# Nanobody variants against a bacterial Trm112 family protein

A methionine, set in a loop between a short strand and a helix, marked the site on this bacterial Trm112 family protein. Aliphatic and acidic residues lay around it. Every structure and binding effect described here was computed, and none was measured.

Target sequence: MISDQLLEILRCPQDRSALHHADADQIQRINERIKSQELTNVGGERVKKQLDGGLIRESGDLLYPVIEQIAVMLPDEAIDLTSTN

Starting nanobody (VHH): EVQLVESGGGLVQPGGSLTLSCAASGFTVSTSLMAWYRQAPGKKRELVAYILPRGRTGYMDSVKGRFTISRDNAKNSVYLQMNSLRAEDTAVYYCAKSDGGLLLEDAEPIDYWGQGTLVTVSS

Predicted starting complex, target first:
């Protein structure tokens, strides 16, 4: 799990805003879309691996995946939370 | 002691192929976040490819479809197969290990680096 200490210093690589954990219900819904092959990341790749968690930037529009307890802080692998697709 | 030793760099023509190797000691590759970074002259060191402990791989857009990261757990080694090489792939390539549970495009949070191996793509 991402420690509270690490989370406190992490910043979105795009806008430098703070990050917060996504709640479990949101991760569950994202994982259902991944299982259904309905989710594409910001870089245009289909997301194939279910998430163990996520870090959402301050504005609430982007989620960075947490997979195998690693925070994947790559802009192209982020998930756009404002997209209906 | 943690050590990473890259090899396999060299001079290659555009369209050619090279395989880079990273021999690791002092830790177990299969339980670590491993990555390749590269640094072209006058540019920042940038992420190329990564492999997570359970084997998930990922690539930056500039190398997708051309490069493949892999590992051999018995040899405690990581590899980068580079195909369809281009002049812009010319760089020093570094094997990297992260302890912090964090994967970033920026190299600064990486804890351990190899010495690097030079790849030159020139006709």
């Amino acid at each position: 799990m991402i420690s509270d200490q690490l989370l406190e210093i992490l910043r979105c690589p795009q806008d430098r805003s703070a990050l917060h954990h996504a709640d479990a219900d949101q991760i569950q819904r994202i994982n259902e879309r991944i299982k259904s092959q309905e989710l594409t990341n910001v870089g245009g790749e289909r997301v194939k691996k279910q998430l163990d968690g996520g870090l959402i930037r301050e504005s609430g529009d982007l989620l960075y995946p947490v997979i195998e307890q690693i925070a994947v802080m790559l802009p192209d692998e982020a998930i756009d939370l404002t997209s209906t697709n | 002691e943690v050590q990473l030793v890259e090899s396999g760099g060299g001079l290659v023509q555009p369209g050619g192929s090279l395989t880079l190797s990273c021999a690791a000691s002092g830790f177990t590759v299969s339980t670590s976040l491993m990555a390749w970074y590269r640094q072209a002259p006058g540019k920042k060191r940038e992420l190329v490819a990564y492999i997570l402990p359970r084997g998930r791989t990922g690539y930056m857009d500039s190398v997708k479809g051309r490069f493949t990261i892999s590992r051999d757990n018995a040899k405690n080694s990581v590899y980068l197969q580079m195909n369809s090489l281009r002049a812009e792939d010319t760089a020093v390539y570094y094997c990297a290990k992260s302890d912090g549970g964090l994967l970033l495009e920026d190299a600064e949070p990486i804890d351990y680096w190899g010495q690097g191996t030079l790849v030159t793509v020139s006709s």

Numbering is sequential along each chain, not by an antibody scheme. Each mutant was made from, and compared with, the working design, meaning the best nanobody up to that point.

## Leu102→Trp

Placing tryptophan at this CDR3 position gave a mutant inferior to the start by the score. Neither nanobody could be placed reliably on the target, so no contact explained the drop.

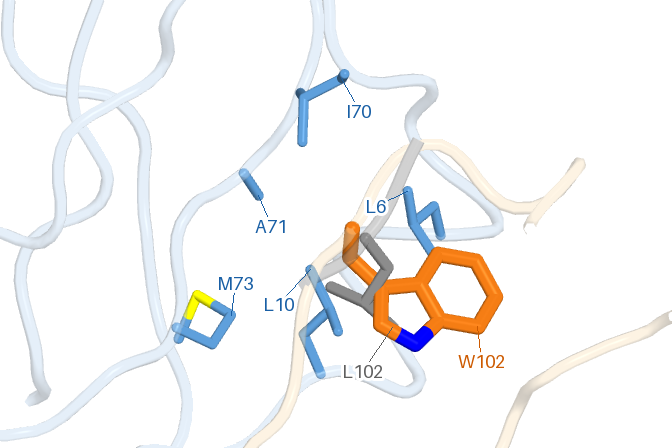
Leu102→Trp with target Leu6, Leu10, Ile70, Ala71 and Met73, showing the old side chain in gray, the new one in orange and target residues in blue. The close-ups each come from a single predicted structure, whose polar contacts are dashed; the discussion ignores those that don't recur across predictions.

## Arg54→Gly/Leu102→Ile

This pair scored about level with the start. It removed a long, positive side chain from CDR2 and moved a branch point in CDR3. The binding mode stayed uncertain, and neither mutation was kept.

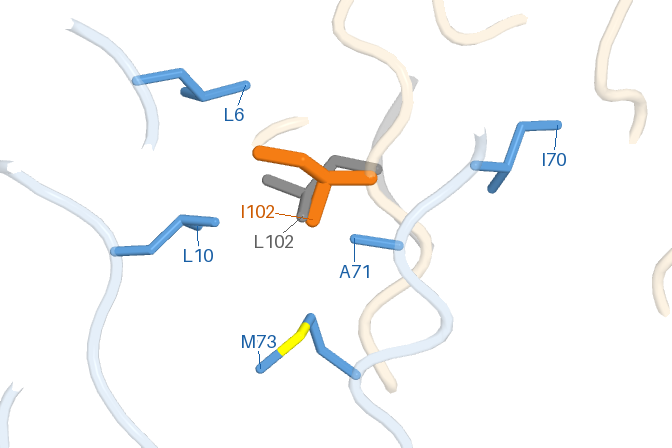
Leu102→Ile with target Leu6, Leu10, Ile70, Ala71 and Met73.

## Leu103→Trp/Leu104→Ser

Replacing two adjacent CDR3 leucines, one with a bulky aromatic and one with a small polar residue, was inferior by the score. No dependable complex emerged, and the two effects could not be separated.

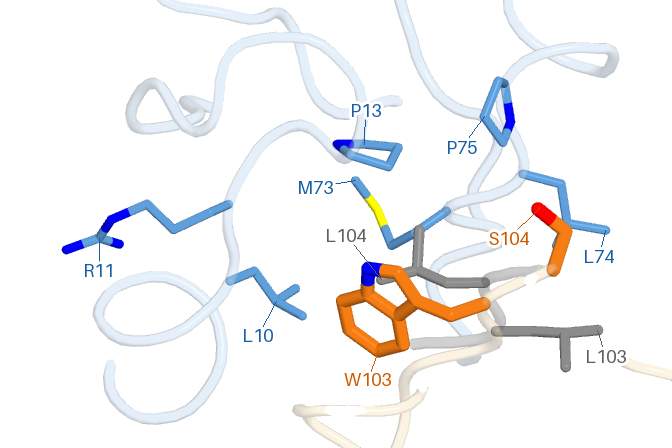
Leu103→Trp/Leu104→Ser with target Leu10, Arg11, Pro13, Met73, Leu74 and Pro75, the old binder superposed on the new pose.

## Arg54→Gly/Leu103→Phe

The score was essentially unchanged by this pair, and the start remained the working design. The mutant did, however, take up a defined position. The backbone of its Gly54 hydrogen-bonded to target Glu68, and Phe103 rested against the nonpolar side chains of target Leu10 and Met73.

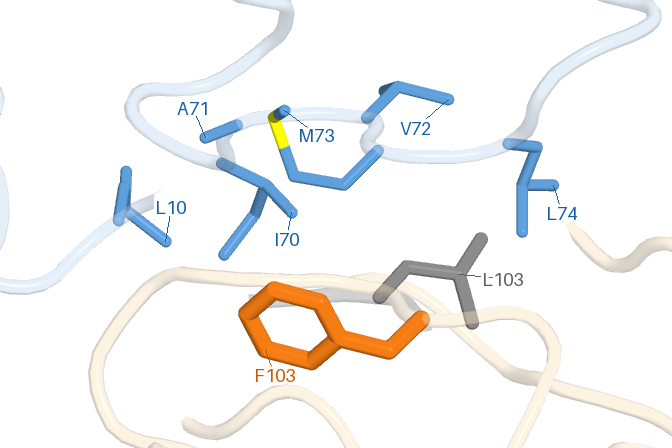
Leu103→Phe with target Leu10, Ile70, Ala71, Val72, Met73 and Leu74.

## Gly55→Arg

Arginine in place of this CDR2 glycine proved inferior by the score. Glycine permits backbone angles that strain other residues, so the loop may have needed that freedom, but there was no trustworthy complex in which to check.

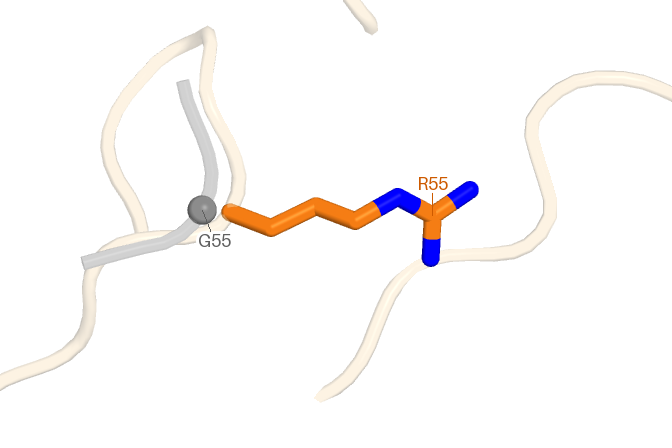
Gly55→Arg, with no target residue near enough to draw.

## Leu33→Tyr/Leu103→Phe

By the score, aromatic rings at these CDR1 and CDR3 positions were inferior to the original leucines. The mutant's placement was unresolved. Phe103 had been tolerated alongside Gly54, which cast some suspicion on Tyr33, although neither ring was tested alone.

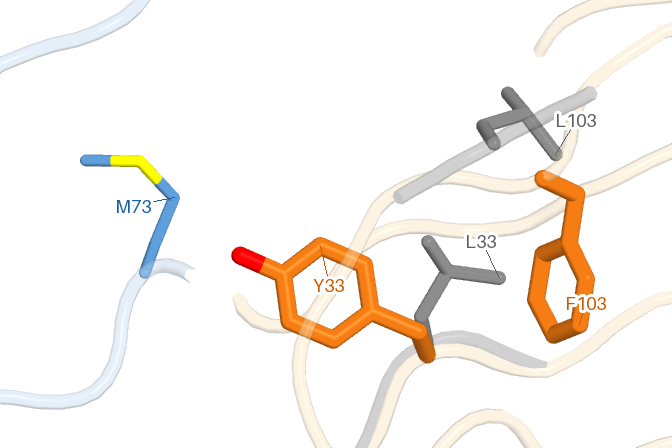
Leu33→Tyr/Leu103→Phe with target Met73, the old binder superposed on the new pose.

## Leu102→Ile

On its own, this CDR3 mutation was superior by the score, and the mutant became the working design. Where the start had no settled position, Ile102 now packed against target Leu6, in a helix, and Leu10, in a loop.

Leucine and isoleucine are the same size, so shape probably mattered: branching next to the backbone favors an extended chain and may have suited this patch better than leucine or bulky tryptophan. The earlier tie for Arg54→Gly/Leu102→Ile suggested that Gly54 had cancelled the benefit.

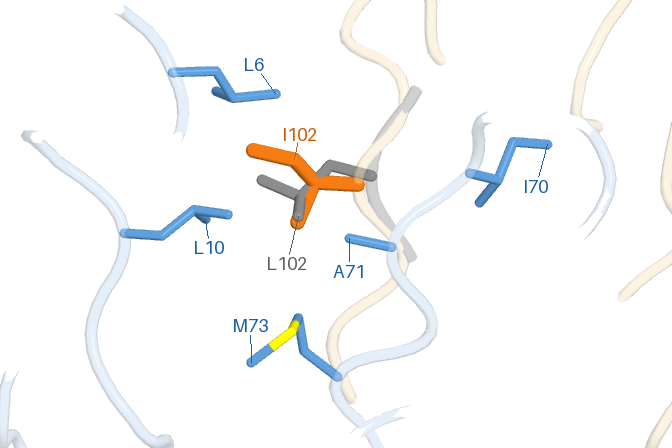
Leu102→Ile beside target Leu6, Leu10, Ile70, Ala71 and Met73.

## Arg54→Lys/Gly100→Lys

The mutant with these two lysines was far superior by the score, and both were carried forward. In CDR2, Lys54 lay against target Glu68 and hydrogen-bonded to it through the backbone, just as arginine had. In CDR3, Lys100 only grazed target Leu6, like the glycine before it.

New contacts appeared elsewhere, with binder Tyr50 packing against target Glu77 and binder Arg56 against target Lys49. The nanobody may have seated itself better, and extra positive charge may have suited the acidic target. Neither lysine could be credited separately.

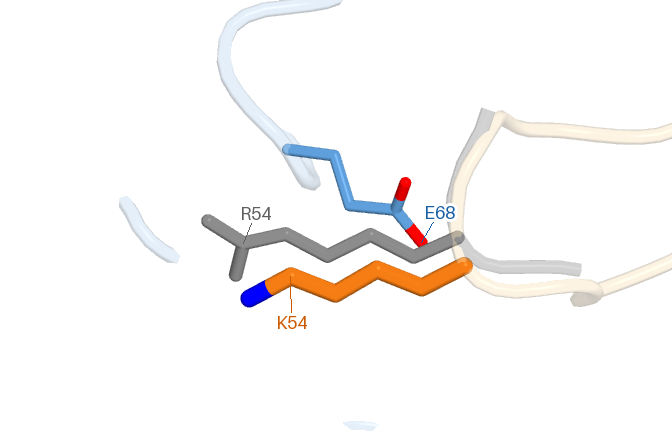
Arg54→Lys beside target Glu68.

## Pro53→Lys

This single CDR2 mutation left the nanobody far inferior to the working design by the score. Proline had rested on target Ile70, whereas lysine gave up that contact and made a backbone hydrogen bond to target Glu68. The bond apparently could not replace the ring's nonpolar packing or its restraint on the loop.

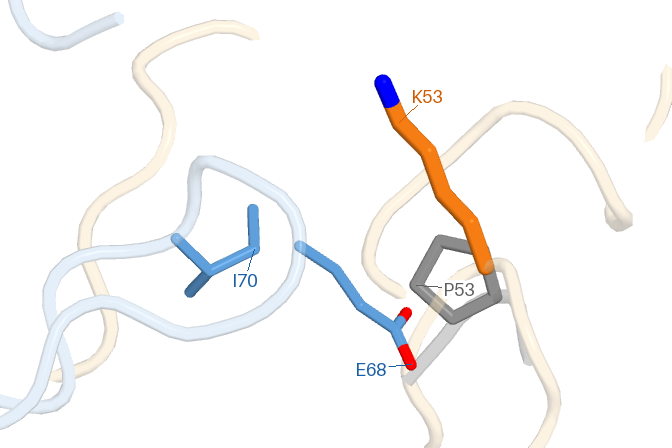
Pro53→Lys with target Glu68 and Ile70.

## Tyr50→Lys/Pro53→Arg

Two basic residues in CDR2 produced a far inferior score. Tyr50 had packed against target Leu74 and Glu77 and hydrogen-bonded to the latter, while Pro53 had covered target Ile70. The mutant had no reliable placement. Positive charge seemed a poor substitute for these rings, even near target glutamates.

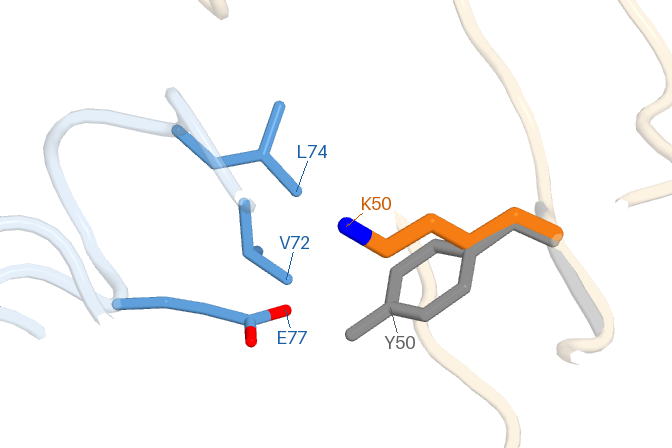
Tyr50→Lys with target Val72, Leu74 and Glu77, the mutant superposed on the earlier design's pose.

## Pro53→Asn/Gly101→Lys

This combination was also far inferior by the score. Asn53 exchanged proline's contact with target Ile70 for a backbone hydrogen bond to target Glu68. In CDR3, Lys101 kept glycine's main-chain bond with target Ala71 and added packing against target Gln69 and Ile70. The resemblance to Pro53→Lys pointed toward the missing proline, though a cost from Lys101 remained possible.

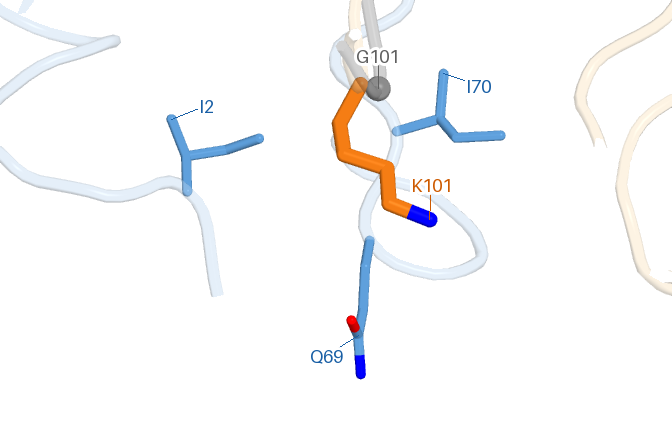
Gly101→Lys with target Ile2, Gln69 and Ile70.

## Tyr50→Phe/Glu105→Asp

These two conservative mutations scored as far inferior, and the complex was no longer well defined. Phenylalanine lacked the hydroxyl with which Tyr50 could hydrogen-bond to target Glu77. Aspartate shortened a CDR3 side chain that had leaned on target Pro75. Either small deletion, or both, could have been responsible.

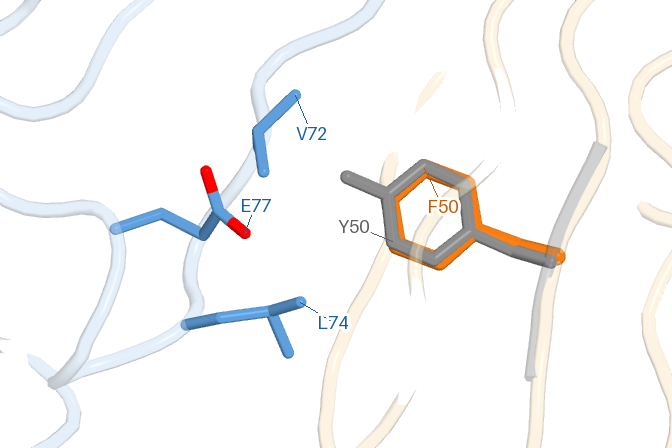
Tyr50→Phe with target Val72, Leu74 and Glu77.

## Leu103→Trp/Glu105→Ile

Changing these two CDR3 residues made the score far inferior. Leu103 had formed backbone-to-backbone hydrogen bonds with target Ala71 and Met73 while packing against Val72 and Leu74, and Glu105 had touched target Pro75. No credible arrangement remained. Tryptophan may have been too bulky for that close backbone pairing, although Ile105 could have contributed.

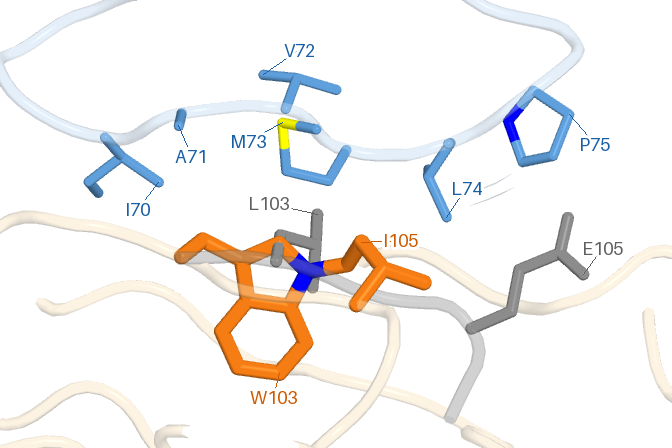
Leu103→Trp/Glu105→Ile with target Ile70, Ala71, Val72, Met73, Leu74 and Pro75.

## Gly58→Asp/Lys100→Glu

With an acid added to both CDR2 and CDR3, the mutant was far inferior by the score and its position became uncertain. Gly58 had made no lasting contact and Lys100 had merely brushed target Leu6, so direct contacts explained little. Repulsion from the acidic target was plausible, as was crowding where the glycine had been.

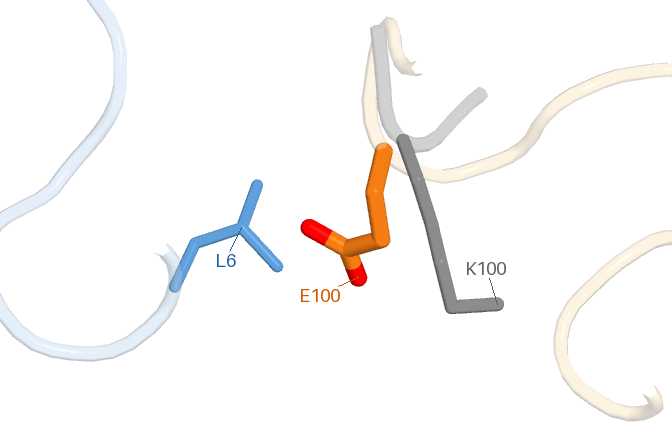
Lys100→Glu beside target Leu6.

## Leu52→Ile/Ile102→Phe

The score placed this pair of hydrophobic swaps as far inferior to the working design. In CDR2, Ile52 retained leucine's contacts with target Glu68 and Ile70 but lost Ile67. Phe102 still met target Leu6 and Leu10 and also reached Ala71, while neighboring binder Leu103 came away from target Val72 and Leu74. The larger ring may have displaced CDR3, but its effect was not isolated.

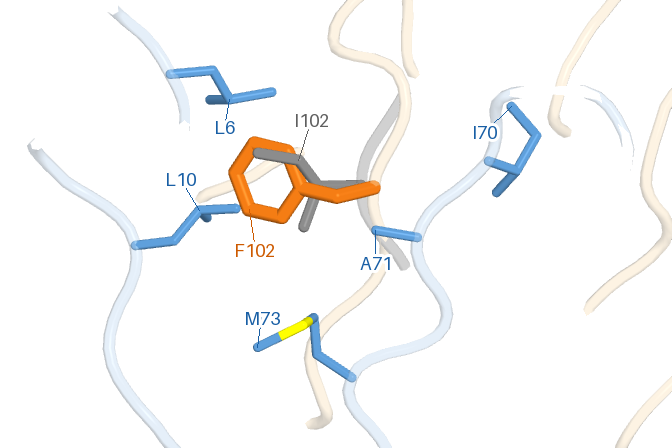
Ile102→Phe with target Leu6, Leu10, Ile70, Ala71 and Met73.

## Tyr50→Val/Leu103→Phe

Shrinking position 50 while enlarging position 103 gave a far inferior score and no dependable complex. Both original residues had packed against target Leu74, and valine could not reproduce tyrosine's hydrogen bond to target Glu77. The pair probably disturbed the CDR2 and CDR3 contacts around the same leucine.

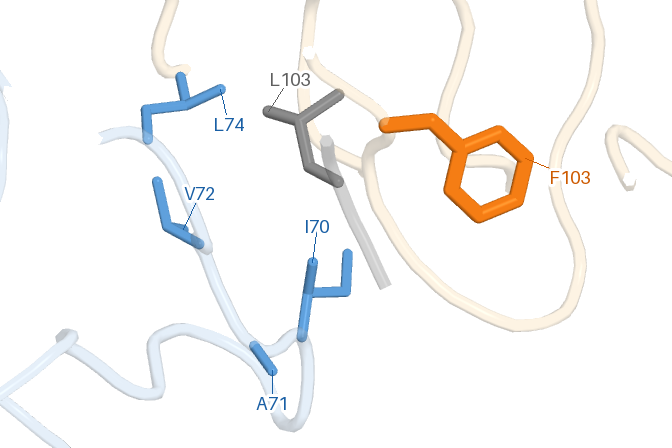
Leu103→Phe with target Ile70, Ala71, Val72 and Leu74, the mutant superposed on the earlier design's pose.

## Arg56→Ser/Pro109→Gly

This mutant was superior by the score and became the working design. In CDR2, Arg56 had packed against target Lys49 and Ile67 and formed a salt bridge with Glu77. Serine kept only the Lys49 contact and gained a hydrogen bond to target Glu68.

A small neutral residue may have sat more easily beside the positive lysine, even without the salt bridge. Position 109 in CDR3 had no persistent target contact before or after, but glycine could have helped by relaxing the loop. The credit could not be divided.

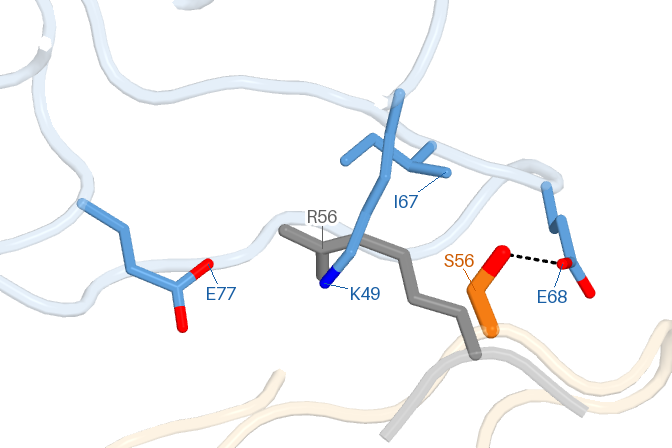
Arg56→Ser with target Lys49, Ile67, Glu68 and Glu77.

## Thr57→Glu

Glutamate at this CDR2 position left the score about where it was and was not adopted. Thr57 had made a backbone hydrogen bond to target Lys49, whereas Glu57 held no consistent contact. That bond therefore appeared dispensable.

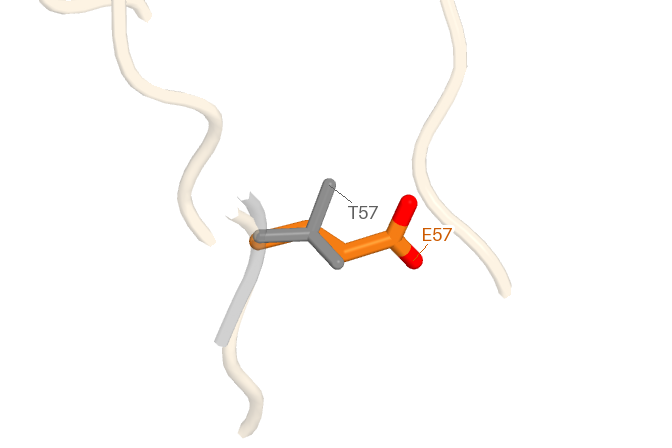
Thr57→Glu, with no target residue within drawing distance.

## Arg54→Lys/Arg56→Ser/Gly100→Lys/Leu102→Ile/Pro109→Gly

The best design in the series carried these five mutations. It was far superior to the start by the score, and its interface was predicted with confidence.

Final sequence: EVQLVESGGGLVQPGGSLTLSCAASGFTVSTSLMAWYRQAPGKKRELVAYILPKGSTGYMDSVKGRFTISRDNAKNSVYLQMNSLRAEDTAVYYCAKSDKGILLEDAEGIDYWGQGTLVTVSS

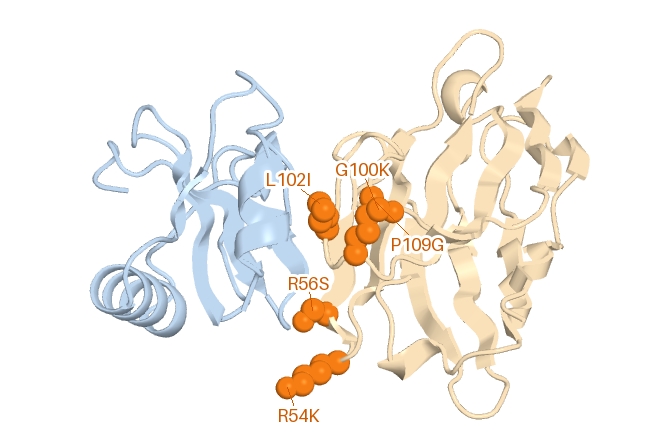
The whole final complex, with the target in pale blue, the binder in pale orange and side chains that differ from the start as orange spheres.

## What the predictions favored

The predictions favored a CDR3 that paired its backbone with the target's, through Gly101 to target Ala71 and Leu103 to target Ala71 and Met73. Medium-sized aliphatic side chains suited this stretch: Ile102 on target Leu6 and Leu10, Leu103 on target Val72 and Leu74, and Leu104 on target Met73. Binder Glu105 extended the contact to target Pro75.

In CDR2, the preferred residues were Tyr50, offering a ring to target Leu74 and hydrogen bonds to target Lys49 and Glu77; Leu52, spanning target Ile67, Glu68 and Ile70; and Pro53, sharing target Ile70 with Leu33 of CDR1. Ser56 and the backbone of Lys54 hydrogen-bonded to target Glu68. In the framework, which was not varied, Leu47 met target Leu74 and Lys64 formed a salt bridge with target Glu45, while Asp61 lay near the like charge of target Asp76.

The predictions argued most directly against lysine at binder position 53, arginine at 55 and tryptophan at 102. Paired mutations also warned against replacing Tyr50, enlarging positions 102 and 103 once the backbones were paired, and adding acids at 58 and 100. Overall, they favored close aliphatic packing around paired backbones, with positive charge added only where it displaced no packing residue.